The target is large ribosomal subunit protein uL10 from Bacteria candidate phyla: MAKTLDQKKKELHIIKDNLQKAKSVVFADFKGIPTESLNKLKNTLIAKNSTFAVYKNTLIEKAINGLKLPTVTLSGPTALVYSFEDALTAIKELFKAQKEGLALEIRQAFLEGRLLNTAEVEQVSKLPNREQLLGQVLSGFNAPLVGFTGSLAGVQRKFLYAINSLKEKKV

The starting nanobody, numbered sequentially along its chain, is: EVQLVESGGGLVQAGGSLRLFCAASGFTLSYFDVAWLRQAPGKRREWVALITSGGGIYYADSVKDRFTISRDNAKNTVSLQMNSLKPEDTAIYFCARGGYVQPPLWGQGTQVTVSS

Every structure and binding outcome here is a computed prediction, and none comes from an assay.

Could you tell me whether the nanobody loses or gains affinity with aspartate in place of Gly98 and glycine in place of Val101, both in CDR3?

It is predicted to lose a great deal, so the starting design remains the template. Val101 nestles against target Ala22, Ser24, Val25 and Phe110, with backbone hydrogen bonds to target Ala22 and Gly113. The mutant has no reliable pose, perhaps because glycine cannot fill that patch, though the aspartate may also contribute.

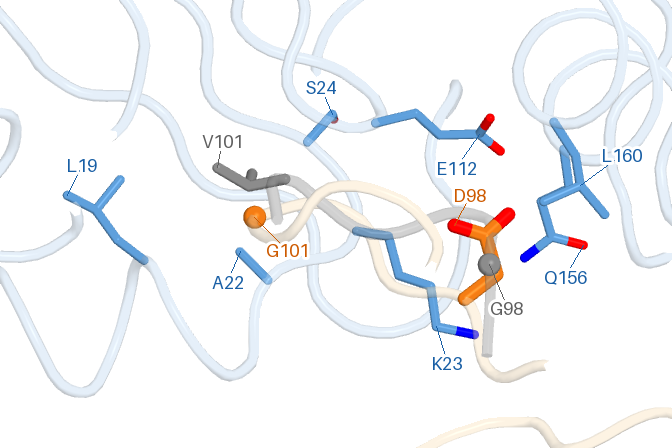
Gly101 and Asp98 (orange, with old side chains gray) are shown with target Ala22, Ser24 and Leu160 (blue). The close-ups each come from a single predicted structure, whose polar contacts are dashed; the text goes by what most predictions agree on, which may be fewer bonds.

How does a design with proline in place of Tyr100 and phenylalanine in place of Pro104 compare with the template?

It falls far short in predicted affinity and cannot be placed with confidence. Tyr100 shares a backbone hydrogen bond with target Glu112, which proline's constrained backbone may disrupt. The fit of Pro104 against target Glu112 and Leu160 is also at stake.

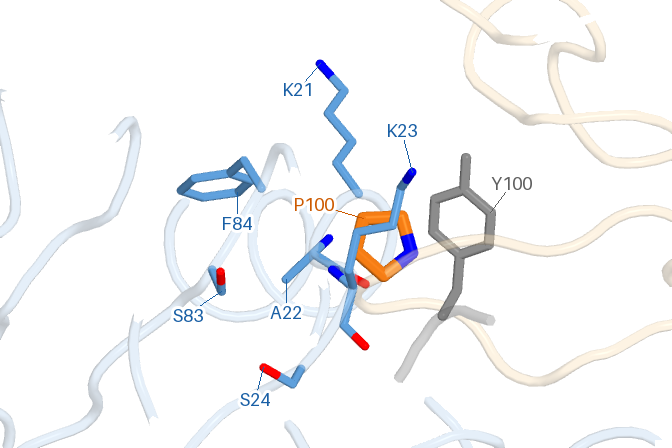
Proline in place of Tyr100 appears with target Lys21, Ala22 and Lys23.

Tighter or looser binding with arginine in place of Tyr58, phenylalanine in place of Tyr100, threonine in place of Val101 and arginine in place of Pro104?

Much looser, by prediction, with no dependable pose. Tyr58 in CDR2, Val101 and Pro104 all rest on hydrophobic target residues, where charged or polar replacements are plausibly unwelcome.

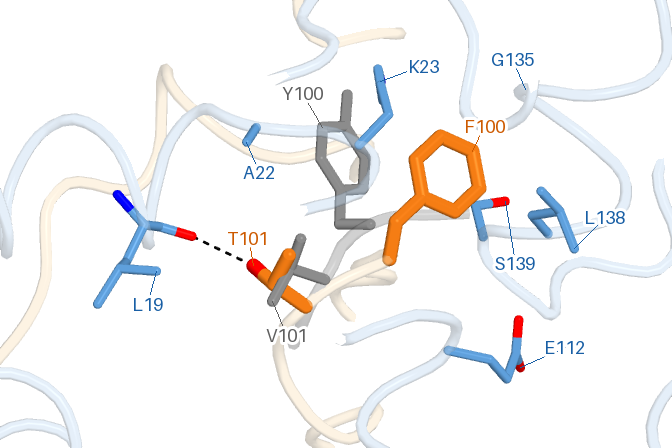
The new Thr101 and Phe100 appear with target Ala22, Lys23 and Glu112.

What is the binding consequence of asparagine in place of Asp33 in CDR1?

Predicted binding is sharply reduced. Asp33 forms salt bridges with target Lys23 and Arg130. Asparagine is similar in size but neutral, and the pose becomes uncertain, which suggests that the negative charge matters.

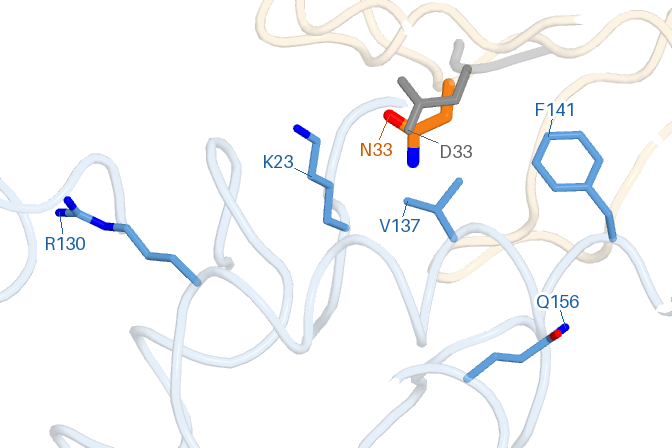
Asparagine in place of Asp33 is drawn with target Lys23 and Arg130.

Is affinity lost or gained with phenylalanine in place of Leu50, glycine in place of Tyr58, alanine in place of Gly98 and leucine in place of Tyr100?

Neither is predicted, and the template stays. In a shifted pose, position 58 leaves the target, while Phe50 meets target Glu131 and Leu134, possibly compensating. Leu100 gives up packing against target Lys23 but keeps the backbone bond to Glu112.

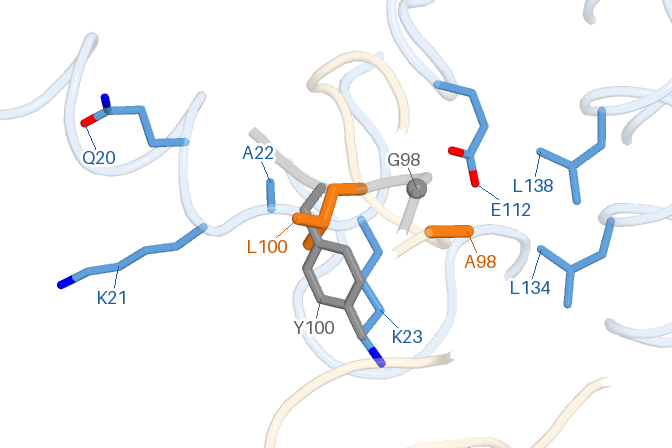
The new Leu100 and Ala98 appear with target Lys23, Glu112 and Leu134.

How does the template compare with a design carrying glutamate in place of Tyr31, phenylalanine in place of Tyr58, glutamate in place of Val101 and tyrosine in place of Gln102?

The new design is expected to bind far more weakly, and it has no trustworthy pose. Burying a charge in the largely hydrophobic site of Val101 is a likely cost, although four simultaneous mutations leave the cause open.

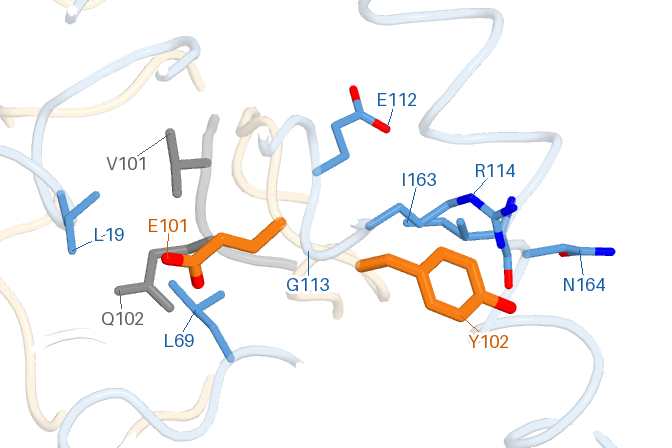
The new Glu101 and Tyr102 appear with target Leu19, Glu112 and Gly113.

Tighter or looser with histidine in place of Tyr58, alanine in place of Gly99, arginine in place of Tyr100 and isoleucine in place of Val101?

Far looser, as modelled, with the placement unresolved. Arg100 would bring positive charge near target Lys23, and isoleucine may overfill the space that valine occupies.

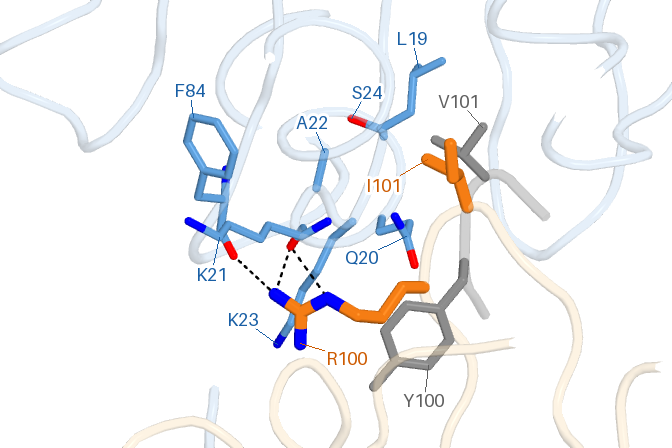
The new Ile101 and Arg100 are drawn with target Ala22, Lys23 and Ser24.

What happens to binding with arginine in place of Thr52, isoleucine in place of both Tyr100 and Val101, and serine in place of Gln102?

Computed binding drops steeply, and no convincing pose emerges. Thr52 in CDR2 grazes target Arg130, so an arginine there could be repelled. Ile101 is again a suspect, but is not tested alone.

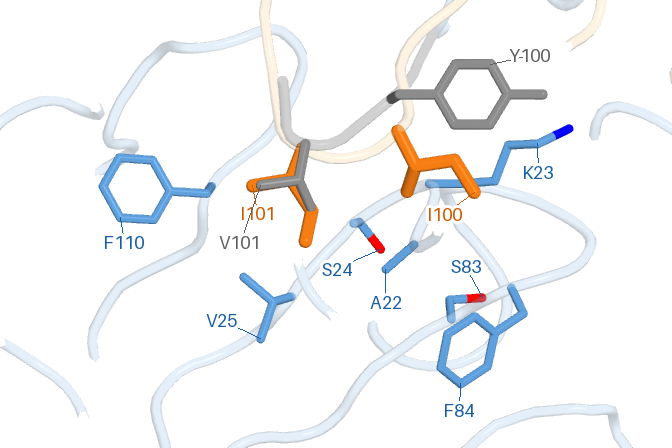
The new Ile100 and Ile101 appear with target Lys23, Val25 and Phe110.

Does leucine in place of Tyr58, on its own, lose or gain affinity?

It loses predicted affinity, and the pose is uncertain. Leucine may cover target Leu134 and Leu138 less well than the ring does. Yet glycine is tolerated here alongside Phe50 and other mutations, so any need for the ring seems to depend on its surroundings.

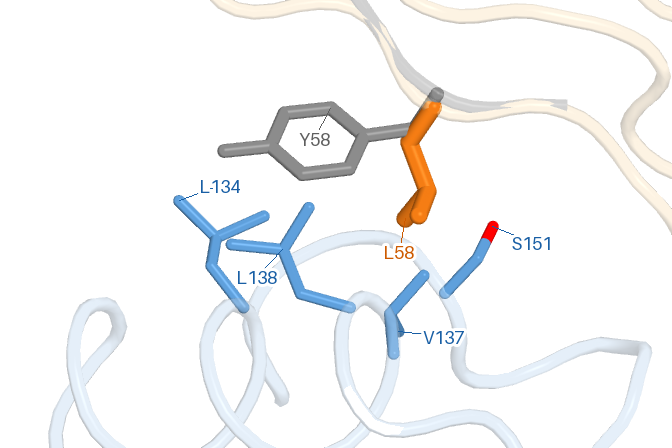
Leucine in place of Tyr58 appears with target Leu134, Val137 and Leu138.

How does a design with serine in place of Phe32 and isoleucine in place of Gln102 measure up to the template?

It matches closely in predicted affinity and is not carried forward. Position 102 trades a backbone bond with target Gly113 for packing against Gln20, which Ser32 no longer brushes. Val101 gains target Leu19 while Tyr31 loses target Lys21, so the changes may cancel.

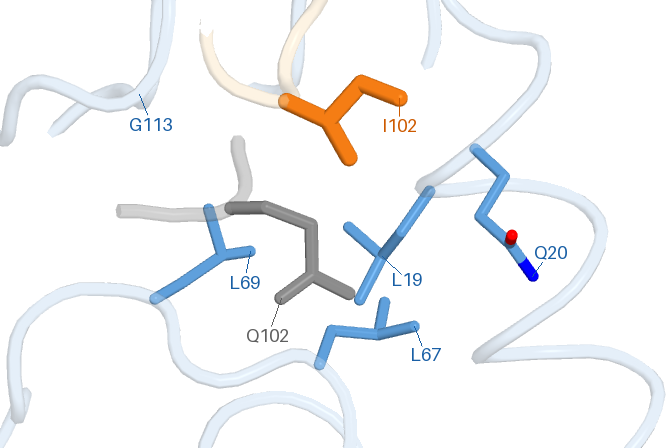
Isoleucine in place of Gln102 appears with target Gln20 and Gly113.

Tighter or looser with phenylalanine in place of Ala96, at the base of CDR3?

Tighter, by prediction, and this design becomes the template. Alanine has no lasting target contact, whereas the ring reaches target Gly140, whose lack of a side chain probably allows a close approach. The pose adjusts, bringing Tyr58 against target Leu133 and letting Gln102 hydrogen-bond to the backbone of target Gln20.

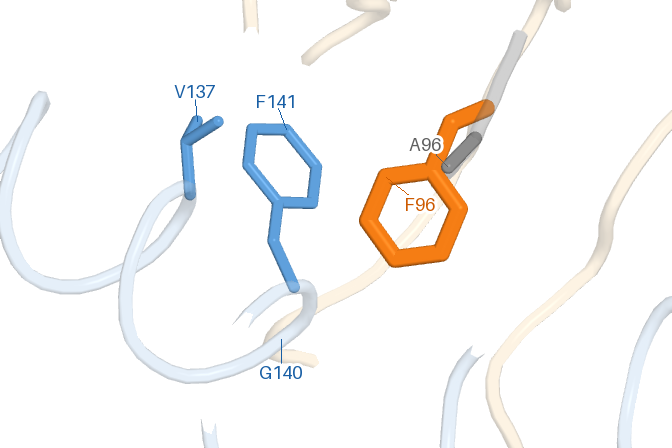
Phenylalanine in place of Ala96 appears with target Val137, Gly140 and Phe141.

What follows from serine in place of Leu50, glutamate in place of Phe96, asparagine in place of Gly99 and tryptophan in place of Tyr100?

Greatly reduced binding is predicted, without a reliable pose. Glutamate replaces the ring lying on target Gly140 with a charge, and larger residues at 99 and 100 may crowd the loop near target Lys23 and Glu112.

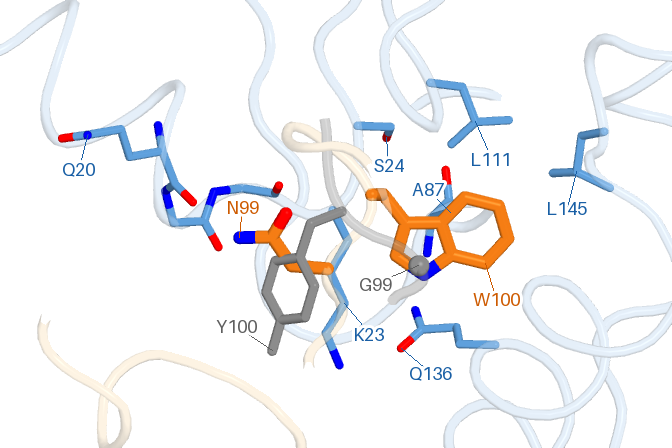
The new Trp100 and Asn99 are drawn with target Lys21, Ala22 and Lys23.

Could you say whether affinity is lost or gained with arginine in place of Ser53 and methionine in place of Tyr100?

A gain is predicted, and both mutations join the template. Ser53 in CDR2 makes no steady contact, but the longer arginine hydrogen-bonds to the backbone of target Lys21. Flexible Met100 lies along target Lys21, Ala22 and Lys23, adding Ala22 while keeping the backbone bond to Glu112. Either mutation, or both, could be responsible.

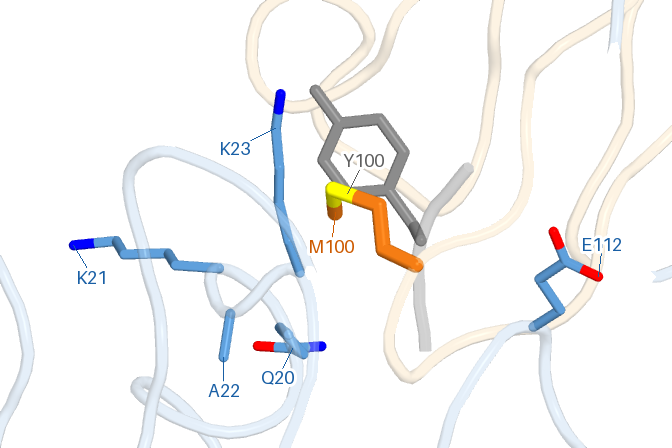
Methionine in place of Tyr100 appears with target Lys21, Ala22, Lys23 and Glu112.

How does a design fare with tryptophan in place of Tyr31, phenylalanine in place of Ala35, proline in place of Gly98 and valine in place of Gln102?

It outperforms the template in predicted affinity and replaces it. Tyr31 rests on target Lys21, while the broader tryptophan also covers Asp17 and Gln20 on the same helix. Val102 packs against target Gln20, giving up glutamine's hydrogen bond. Phe35 and Pro98 make no steady target contact, so any contribution from them is presumably indirect.

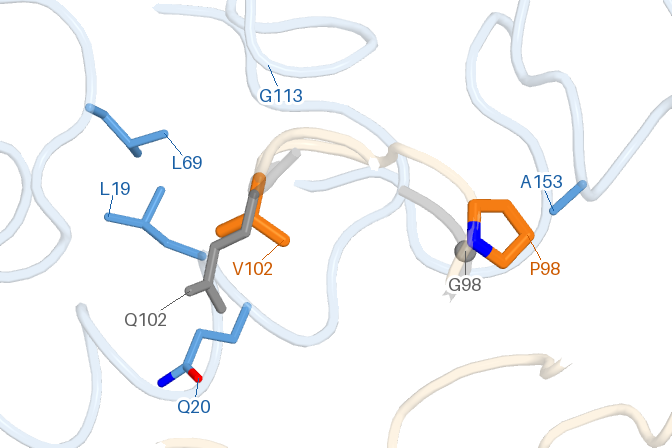
The new Val102 and Pro98 appear with target Leu19, Gln20 and Gly113.

Tighter or looser with isoleucine in place of Phe27, tyrosine in place of Phe35, phenylalanine in place of Tyr58 and alanine in place of Val102?

Much looser, as computed. The small Ala102 loses the packing against target Gln20, and as the pose moves, Trp31 leaves target Asp17 and Met100 loses a backbone bond to target Gly113. The other mutated positions have little or no target contact, so their role is unexplained.

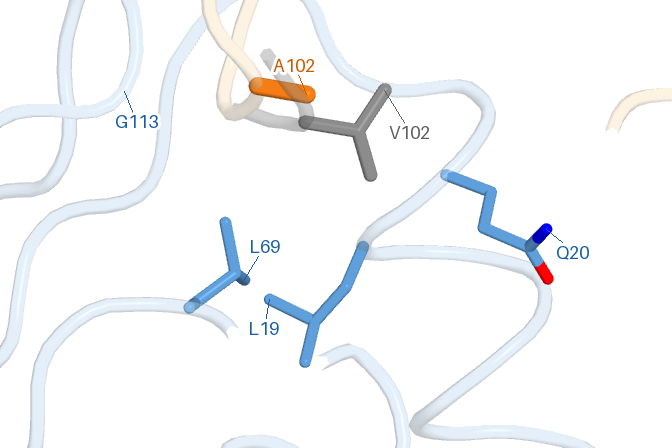
Alanine in place of Val102 appears with target Gln20, Leu69 and Gly113.

What is the effect on binding of tryptophan in place of Pro98 and phenylalanine in place of Gly99?

Predicted binding is heavily reduced, and the nanobody cannot be confidently placed. Pro98 stays off the target and Gly99 only skims target Glu112, so two bulky rings may distort the loop that presents Met100 and Val101.

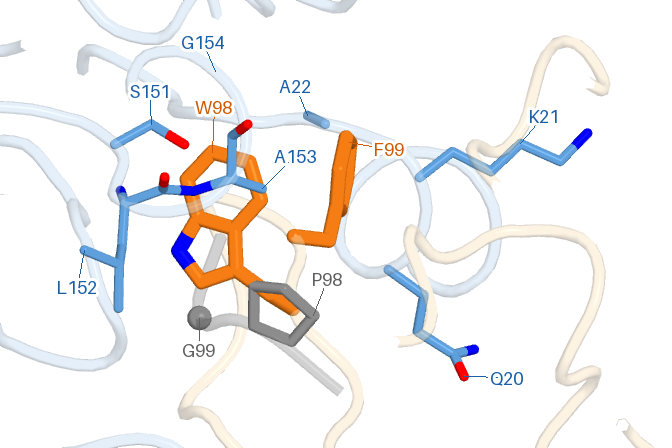
The new Trp98 and Phe99 are drawn with target Gln20, Lys21 and Ala153.

Is affinity lost or gained with threonine in place of Phe27, histidine in place of Phe32, valine in place of Leu50 and glutamate in place of Pro103?

A large loss is predicted. The packing of Phe32 against target Gln20 and of Pro103 against target Gly113 fades to glancing contact. Glu103 also sits near target Glu112, where like charges may repel.

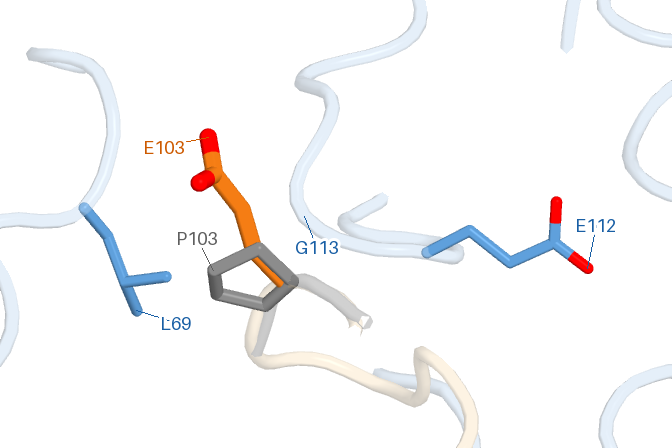
Glutamate in place of Pro103 appears with target Leu69, Glu112 and Gly113.

Which design comes out best overall?

The design carrying Trp31, Phe35, Arg53, Phe96, Pro98, Met100 and Val102 leads, with far better predicted binding than the starting nanobody: EVQLVESGGGLVQAGGSLRLFCAASGFTLSWFDVFWLRQAPGKRREWVALITRGGGIYYADSVKDRFTISRDNAKNTVSLQMNSLKPEDTAIYFCFRPGMVVPPLWGQGTQVTVSS

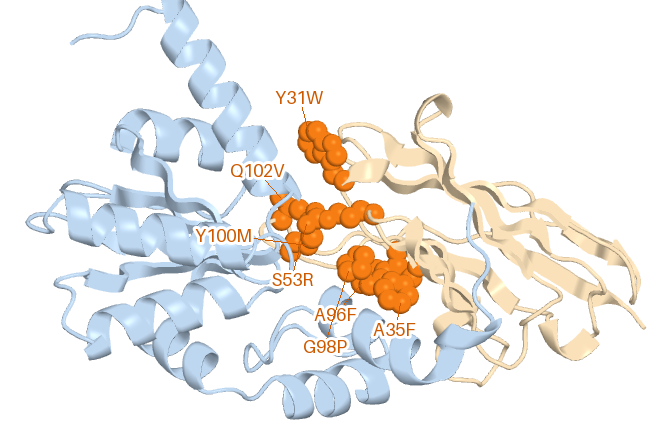
The whole complex shows the target in pale blue and the nanobody in pale orange, with mutated side chains as orange spheres.

What does this target want from a binder?

The predictions favor a CDR3 whose backbone hydrogen-bonds to target Ala22, Glu112 and Gly113, with a compact valine at 101 against target Leu19, Val25 and Phe110. Around it they favor flexible methionine at 100, valine at 102 and proline at 103. In CDR1, aromatic rings at 31 and 32 cover the target helix around Gln20, and a negative charge at 33 pairs with target Lys23. The long Arg53 reaches the backbone of target Lys21 and Phe84, while framework Leu37 and Trp47 meet target Phe141. Phenylalanine at 96 helps when introduced alone, although its contact with target Gly140 does not persist in the final pose.

The clearest thing to avoid is neutralizing Asp33. Designs that replace Val101, put bulky rings at 98 and 99, shrink Val102 or make position 103 acidic are also predicted to bind far more weakly, though each of those lessons rests on several mutations made together.